The target is a bacterial DUF2914 domain-containing protein, and the binder is a nanobody, numbered sequentially along the chain shown.

Target sequence: MRTYWSASLLVGAAIVFVSATARAQDPTQAGTAKAAATVEVSVGTAVADHAITGAAESFPKGTAKLFCLSKVTDAADTEIEHVWYKGDAEQGRVKLKVGGSPWRTYSSKTLGTDASGDWRCDVVQDGKVLQSVKFKVE
Starting nanobody: QVQLQESGGGLVQAGGSLRLSCAASAALSSFFMVGWYRQAPGKERAAAAAAWIDGETYAADSVKGRFTISRDNAKNTVYLQMNSLKPEDTAVYYCAAHDLPDPGKEYWGQGTQVTVSS

The site is a patch of strands and neighbouring loops on the target. In the starting design, the binder's Phe32 sat on the target's Val47, Leu69, Arg104, Thr105 and Tyr106. Its Met33, Ala47, Ala50, Trp52 and Tyr58 gathered around the target's Trp103, while its Asp54 paired in charge with the target's Arg104. Leu100 and Pro103, in the binder's CDR3 loop, met the target's Tyr106.

Nobody made or tested any of these binders; structures and binding outcomes alike are computed. Each candidate was compared with the best design so far, and its swaps were kept only if it was predicted to bind better.

## Candidate 1: Asp54Thr + Tyr58Arg

Scored against the starting design, the Asp54Thr + Tyr58Arg variant drew a predicted verdict of strongly detrimental. Asp54 had packed on the target's His50 and Ala51 and formed a salt bridge with its Arg104; Tyr58 had covered Gly100, Ser101 and Trp103. The model found no reliable placement for the new pair. Uncharged threonine cannot replace that salt bridge, which may be part of the reason.

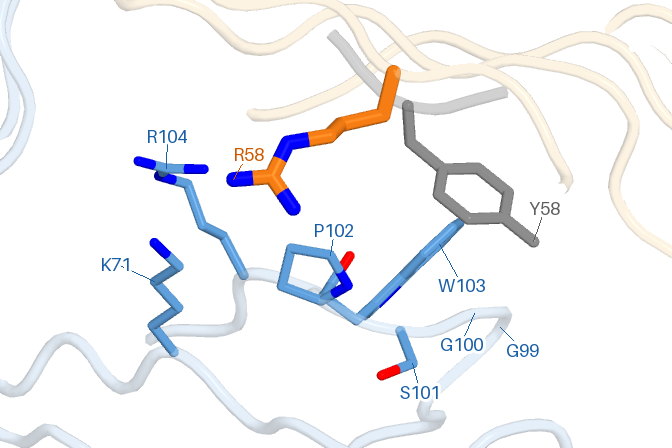
Tyr58Arg in close-up, with the old side chain gray, the new one orange, and target residues including Trp103 and Arg104 blue. Each close-up shows one of several predicted models, with close polar atoms joined by dashes; only those that persist from model to model count as bonds in the text.

## Candidate 2: Ala50Gly + Tyr58Pro

Where Ala50Gly + Tyr58Pro was made, this binder's predicted affinity slipped a long way. Both original residues had packed on the target's Trp103, with Tyr58 also reaching Gly100 and Ser101. No dependable pose came back for the variant. Proline lacks tyrosine's aromatic ring, so lost cover over this part of the target is a plausible cause.

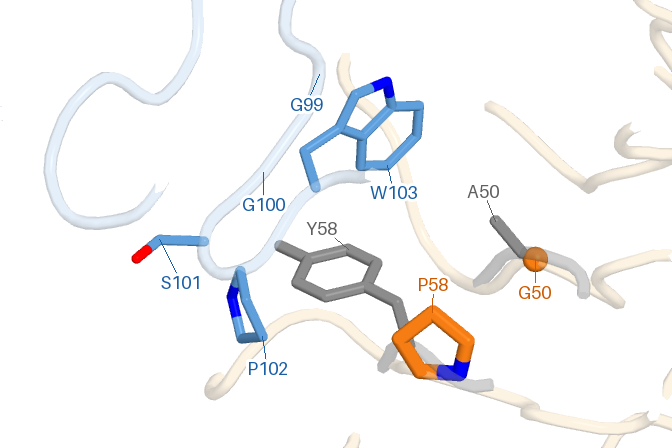
Tyr58Pro and Ala50Gly beside the target's Gly100, Ser101 and Trp103.

## Candidate 3: Phe32Tyr + Trp52Glu

Introducing Phe32Tyr + Trp52Glu into the binder was predicted to lower its affinity for the target sharply. Phe32 had its broad greasy contact, and Trp52 had packed on the target's Trp103 and Arg104 while its side chain hydrogen-bonded to Arg104's backbone. The variant's position could not be modelled with confidence. Glutamate has no aromatic surface to replace tryptophan's, a likely contributor.

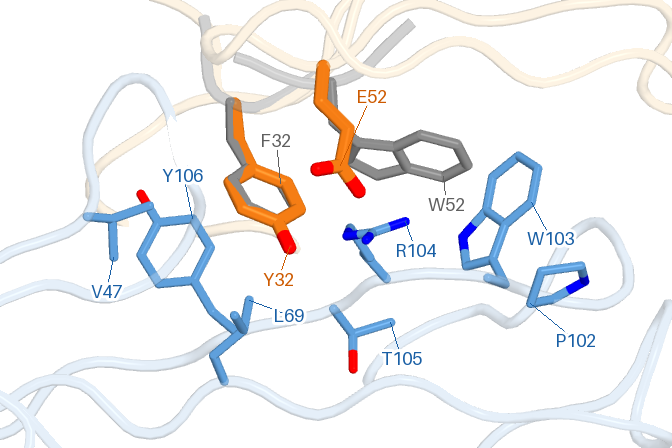
Phe32Tyr and Trp52Glu near the target's Leu69, Trp103, Arg104 and Tyr106.

## Candidate 4: Phe32Asn + Glu106Trp

Think of Phe32Asn + Glu106Trp as a predicted downgrade to binding, and a large one. Phe32 was again the residue with contacts to lose; the binder's Glu106 had no lasting contact with the target. The new arrangement was too uncertain to interpret. Asparagine is smaller and polar, which probably suits the target's Val47 and Leu69 poorly.

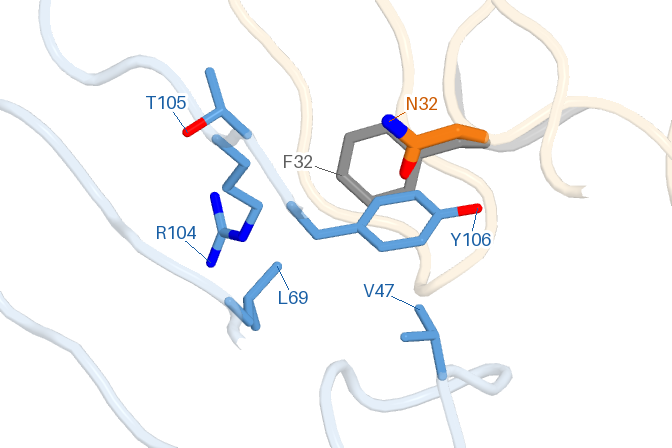
Phe32Asn facing the target's Val47, Leu69, Arg104, Thr105 and Tyr106.

## Candidate 5: Phe32Asp + Pro103Tyr

Bottom line on Phe32Asp + Pro103Tyr: much poorer predicted binding. Phe32 had filled its usual place, and Pro103 had packed on the target's Tyr106. Neither replacement could be placed with any assurance. A charged aspartate beside the target's nonpolar Val47 and Leu69 is one plausible problem, though the tyrosine's share is unknown.

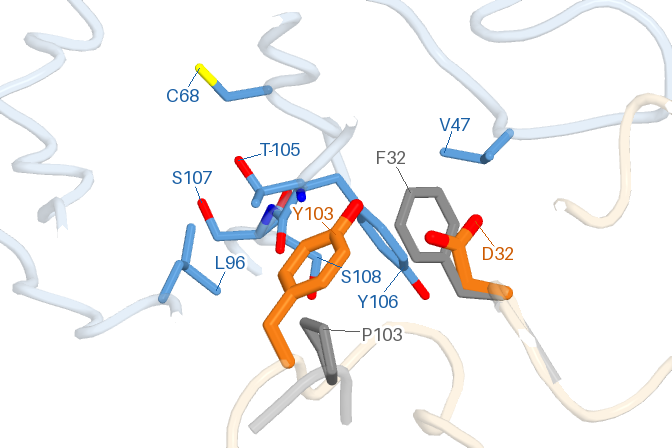
Phe32Asp and Pro103Tyr, with the target's Val47, Tyr106, Ser107 and Ser108 among the residues drawn.

## Candidate 6: Leu100Ala + Pro101Thr

Flagging Leu100Ala + Pro101Thr — probably tighter than the best design so far, by prediction, so both swaps were carried forward. Ala100 kept the backbone hydrogen bond that Leu100 had made to the target's Tyr106. Thr101 added another where Pro101 had made no steady contact, as did the binder's unchanged Asp102, and Ile53 now packed on the target's Ala51. Removing proline, which restricts the backbone, may have helped; the swaps were not tested apart.

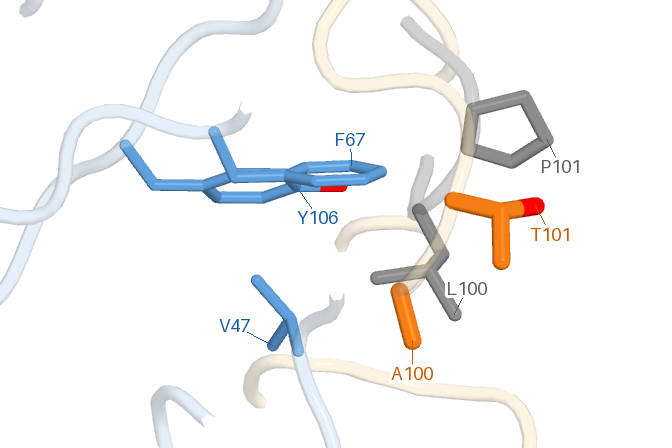
Leu100Ala and Pro101Thr by the target's Val47, Phe67 and Tyr106.

## Candidate 7: Phe32Leu + Asp102Glu

The Phe32Leu + Asp102Glu variant was scored next; predicted verdict, strongly detrimental. Phe32 still held its five-residue contact, and Asp102 had its backbone hydrogen bond to the target's Tyr106. The model gave no trustworthy pose for the pair. Leucine is greasy but not aromatic, so it may not replace phenylalanine's contact with the target's Tyr106.

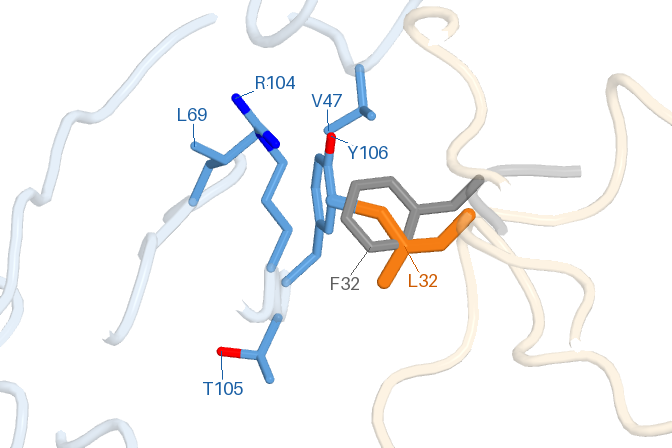
Phe32Leu facing the target's Val47, Leu69, Arg104, Thr105 and Tyr106.

## Candidate 8: Asp99Glu + Ala100Leu

Where Asp99Glu + Ala100Leu was made, the binder's predicted affinity slipped. Both positions kept their backbone hydrogen bonds to the target's Tyr106, and Leu100 gained packing on its Val47. Elsewhere, however, the binder's Asp102 lost its backbone bond to Tyr106 and Ile53 lost its contact with Ala51. Perhaps the bulkier leucine disturbed the loop.

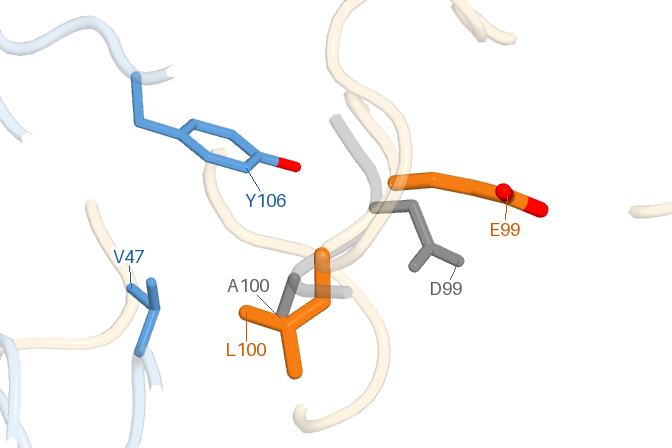
Ala100Leu and Asp99Glu beside the target's Val47 and Tyr106.

## Candidate 9: Tyr58Lys + Asp99Ser

Introducing Tyr58Lys + Asp99Ser into the binder was predicted to lower its affinity for the target by a large margin. Tyr58 had packed on the target's Gly100, Ser101 and Trp103, and Asp99 had made a backbone hydrogen bond to Tyr106. What replaced those contacts could not be modelled reliably. Lysine is flexible and charged, probably a poor stand-in for an aromatic ring here.

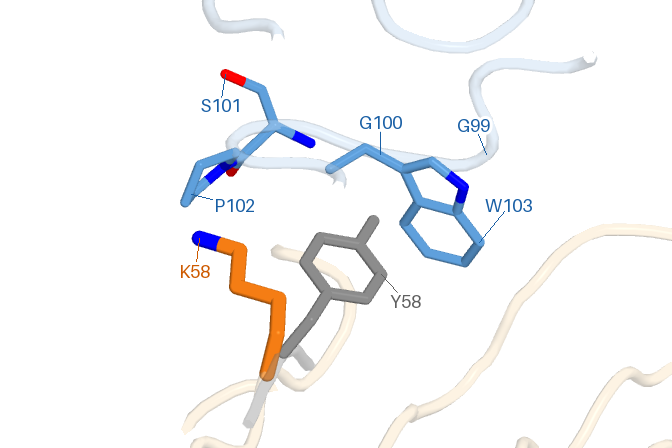
Tyr58Lys near the target's Gly100, Ser101 and Trp103.

## Candidate 10: Pro103Glu + Gly104Arg

Think of Pro103Glu + Gly104Arg as a predicted upgrade to binding; both swaps were carried forward. Pro103 had packed on the target's Tyr106, Ser107 and Ser108. Glu103 kept packing on the first two, added a backbone hydrogen bond to Tyr106, and used its side chain to hydrogen-bond with Ser108's backbone and side chain. Those polar links, unavailable to proline's side chain, plausibly helped. Arg104 in the binder made no steady contact. Thr101 gained a backbone bond to the target's Lys65, while Ile53 lost its packing on Ala51.

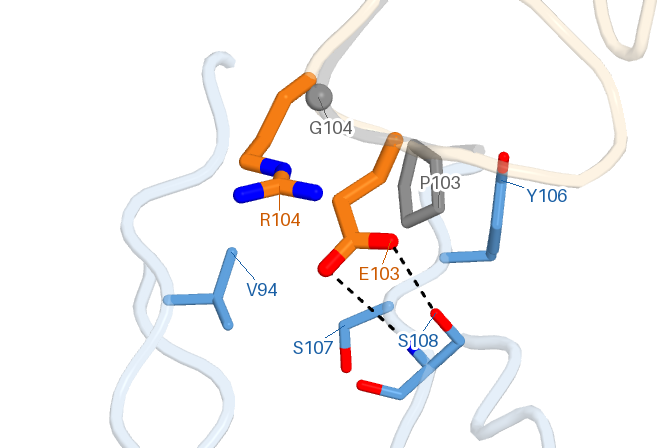
Pro103Glu and Gly104Arg near the target's Tyr106, Ser107 and Ser108.

## Candidate 11: Trp52Asn + Glu56Gly

Bottom line on Trp52Asn + Glu56Gly: far poorer predicted binding. Trp52 had packed on the target's Trp103 and Arg104, with a side-chain hydrogen bond to the latter's backbone; Glu56 had packed on Arg104. The variant yielded no secure pose. Both replacements are smaller, so lost contact surface is a reasonable inference.

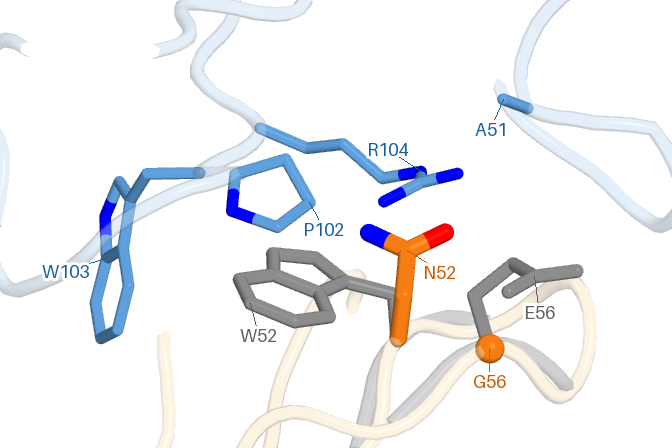
Trp52Asn and Glu56Gly close to the target's Trp103 and Arg104.

## Candidate 12: Asp99Glu + Ala100Ser

Flagging Asp99Glu + Ala100Ser — probably much looser than the best design so far, as modelled. Glu99 kept its backbone hydrogen bond to the target's Tyr106, and Ser100 gained one where Ala100 had only grazed the surface. Yet the binder's Asp102 and Glu103 lost their backbone bonds to Tyr106, and Thr101 lost its bond to Lys65. Asp102 formed a salt bridge with Lys65, and the binder's Arg104 packed on Leu96. The exchange of contacts does not fully explain so large a drop.

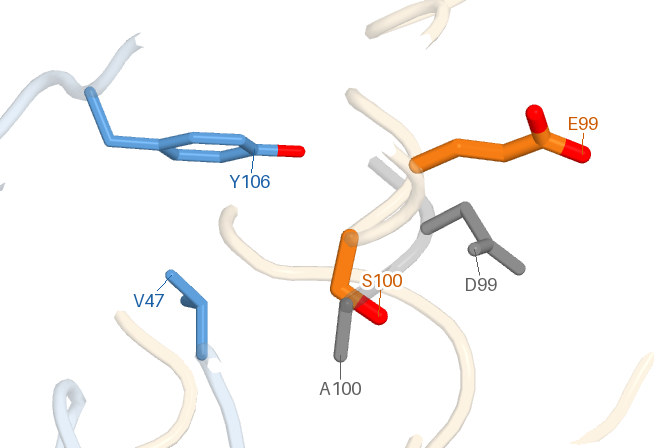
Ala100Ser and Asp99Glu beside the target's Val47 and Tyr106.

## Candidate 13: Phe32Gly + Asp102Leu

The Phe32Gly + Asp102Leu variant was scored; predicted verdict, heavily detrimental. The whole pose shifted. Gly32 only brushed the target's Tyr106 where Phe32 had packed on five residues, and Leu102 lost Asp102's backbone bond, lightly touching Val94 and Ser107 instead. Thr101's backbone bonds to Lys65 and Tyr106 also went. Glycine has no side chain to fill phenylalanine's place, a likely contributor.

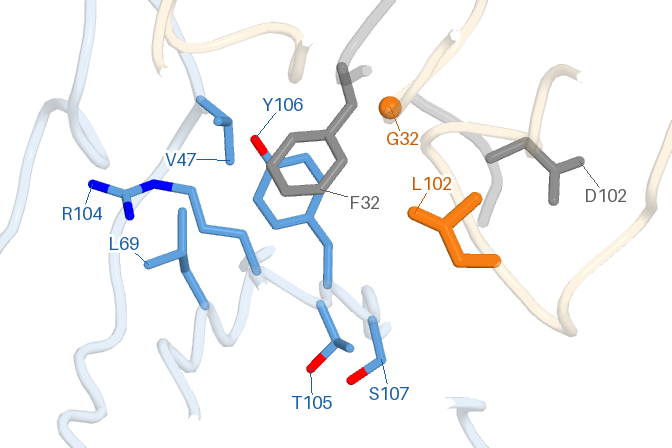
Phe32Gly and Asp102Leu, with the target's Val47, Leu69, Tyr106 and Ser107 among the residues drawn.

## Candidate 14: Asp54Trp + Glu103Gly

Where Asp54Trp + Glu103Gly was made, predicted affinity slipped severely. Trp54 packed on the target's Ala51 and Arg104 but lost His50 and the salt bridge to Arg104, although the binder's Glu56 picked up such a bridge. Gly103 kept only the backbone bond to Tyr106, giving up Glu103's packing and its links to Ser108. Losing both polar side chains probably mattered, in unknown proportion.

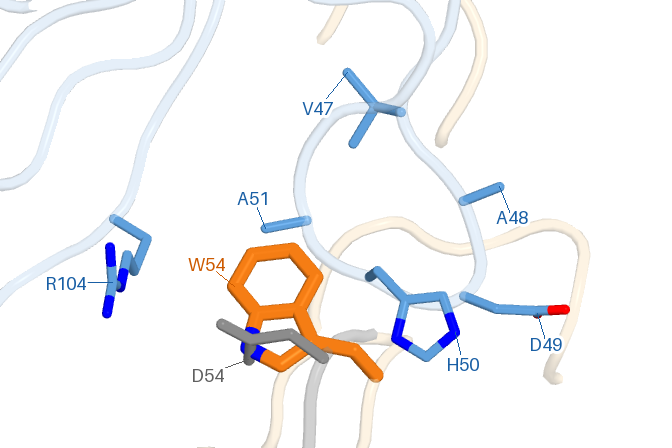
Asp54Trp near the target's His50, Ala51 and Arg104.

## Candidate 15: Tyr58Trp + Glu103Asn

Introducing Tyr58Trp + Glu103Asn into the binder was predicted to lower its affinity for the target. Trp58 still packed on the target's Gly100 and Trp103, trading Ser101 for Gly99. Asn103 kept the backbone bond to Tyr106 and the packing on Tyr106 and Ser107, but lost both hydrogen bonds to Ser108. Asparagine's shorter side chain may account for that loss.

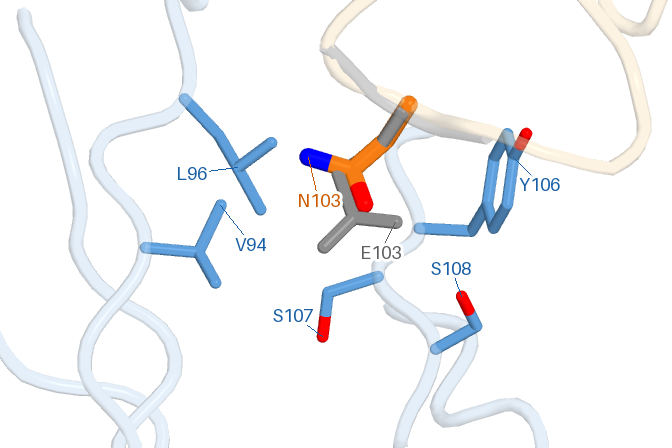
Glu103Asn by the target's Tyr106, Ser107 and Ser108.

## Candidate 16: Thr101Asn + Asp102Glu

Think of Thr101Asn + Asp102Glu as a predicted downgrade to binding. Asn101 kept its backbone bond to the target's Tyr106 but lost the one to Lys65. Glu102 formed a salt bridge with Lys65, packed on it and Phe67, and moved its backbone bond from Tyr106 to Ser108. The pose shifted, and Glu103 lost its backbone bond to Tyr106 and its packing there and on Ser107. The new charge pairing apparently did not make up for this.

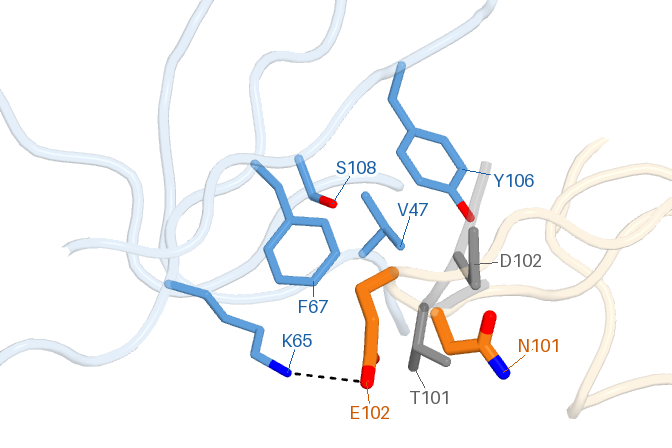
Asp102Glu and Thr101Asn near the target's Lys65, Phe67, Tyr106 and Ser108.

## Candidate 17: Phe32Leu + Tyr58Thr

Bottom line on Phe32Leu + Tyr58Thr: much poorer predicted binding. The swaps replaced the aromatic residues at both ends of the contact, Phe32 over the target's Val47 to Tyr106 region and Tyr58 over Gly100, Ser101 and Trp103. No credible placement emerged. Loss of aromatic surface is the simplest inference, but the two effects cannot be separated.

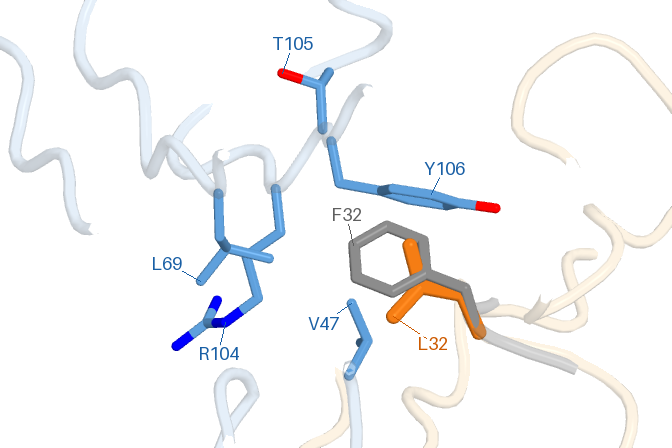
Phe32Leu facing the target's Val47, Leu69, Arg104, Thr105 and Tyr106.

## Candidate 18: Met33Arg + Lys105Tyr

Flagging Met33Arg + Lys105Tyr — probably tighter than the best design so far, by prediction, and both swaps were carried forward. Arg33 kept Met33's packing on the target's Trp103 and added a side-chain hydrogen bond to Arg104's backbone, a polar link that plausibly helped. Position 105 made no steady contact before or after. With a shifted pose, the binder's Glu56 gained a salt bridge with the target's Arg104, and His98 packed on Tyr106.

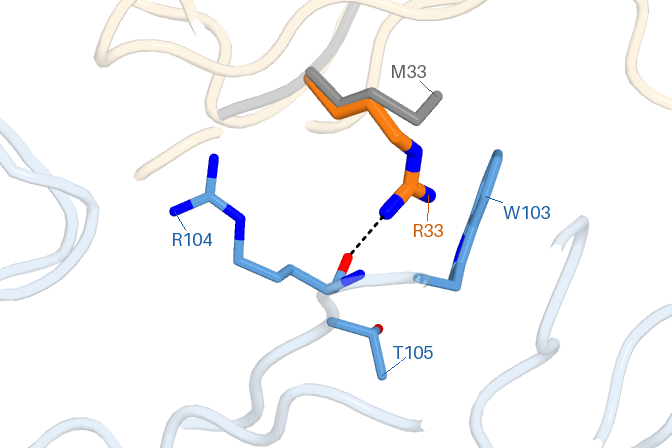
Met33Arg near the target's Trp103, Arg104 and Thr105.

## The overall best

The last candidate was the overall best, predicted to bind far better than the start. It carried Met33Arg, Leu100Ala, Pro101Thr, Pro103Glu, Gly104Arg and Lys105Tyr.

Final nanobody: QVQLQESGGGLVQAGGSLRLSCAASAALSSFFRVGWYRQAPGKERAAAAAAWIDGETYAADSVKGRFTISRDNAKNTVYLQMNSLKPEDTAVYYCAAHDATDERYEYWGQGTQVTVSS

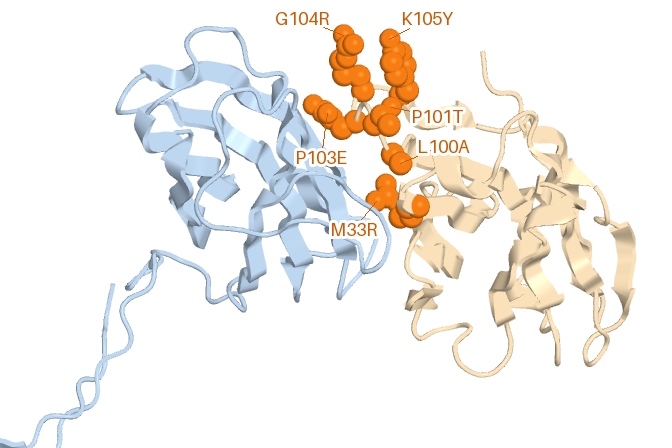
The whole final complex, with the target pale blue, the binder pale orange, and the side chains that differ from the start as orange spheres.

## What this target wants from a binder

The predictions favor an aromatic anchor at each end of the site. At position 32, phenylalanine suited the target's Val47, Leu69 and Tyr106; tyrosine, asparagine, aspartate, leucine and glycine all came with large predicted losses. At 58, tyrosine was favored over arginine, proline, lysine and threonine, while tryptophan appeared in a milder loss. Trp52 was best left alone. Every one of these swaps had a partner, so the pattern is suggestive, not proof.

Around the target's Arg104, the predictions favor keeping aspartate at 54 for its charge and arginine at 33 for its hydrogen bond. At 103, glutamate looked best, linking to Ser108, with glycine and asparagine both in weaker candidates.

In the CDR3 loop, the predictions favor small alanine at 100, threonine at 101 and aspartate at 102, where backbone bonds to the target's Lys65 and Tyr106 seem to matter. Things to avoid are stripping aromatic surface from 32, 52 or 58, and trading away those backbone bonds for one new salt bridge to Lys65. Arg104 and Tyr105 in the binder touched nothing steadily, so their value remains unresolved.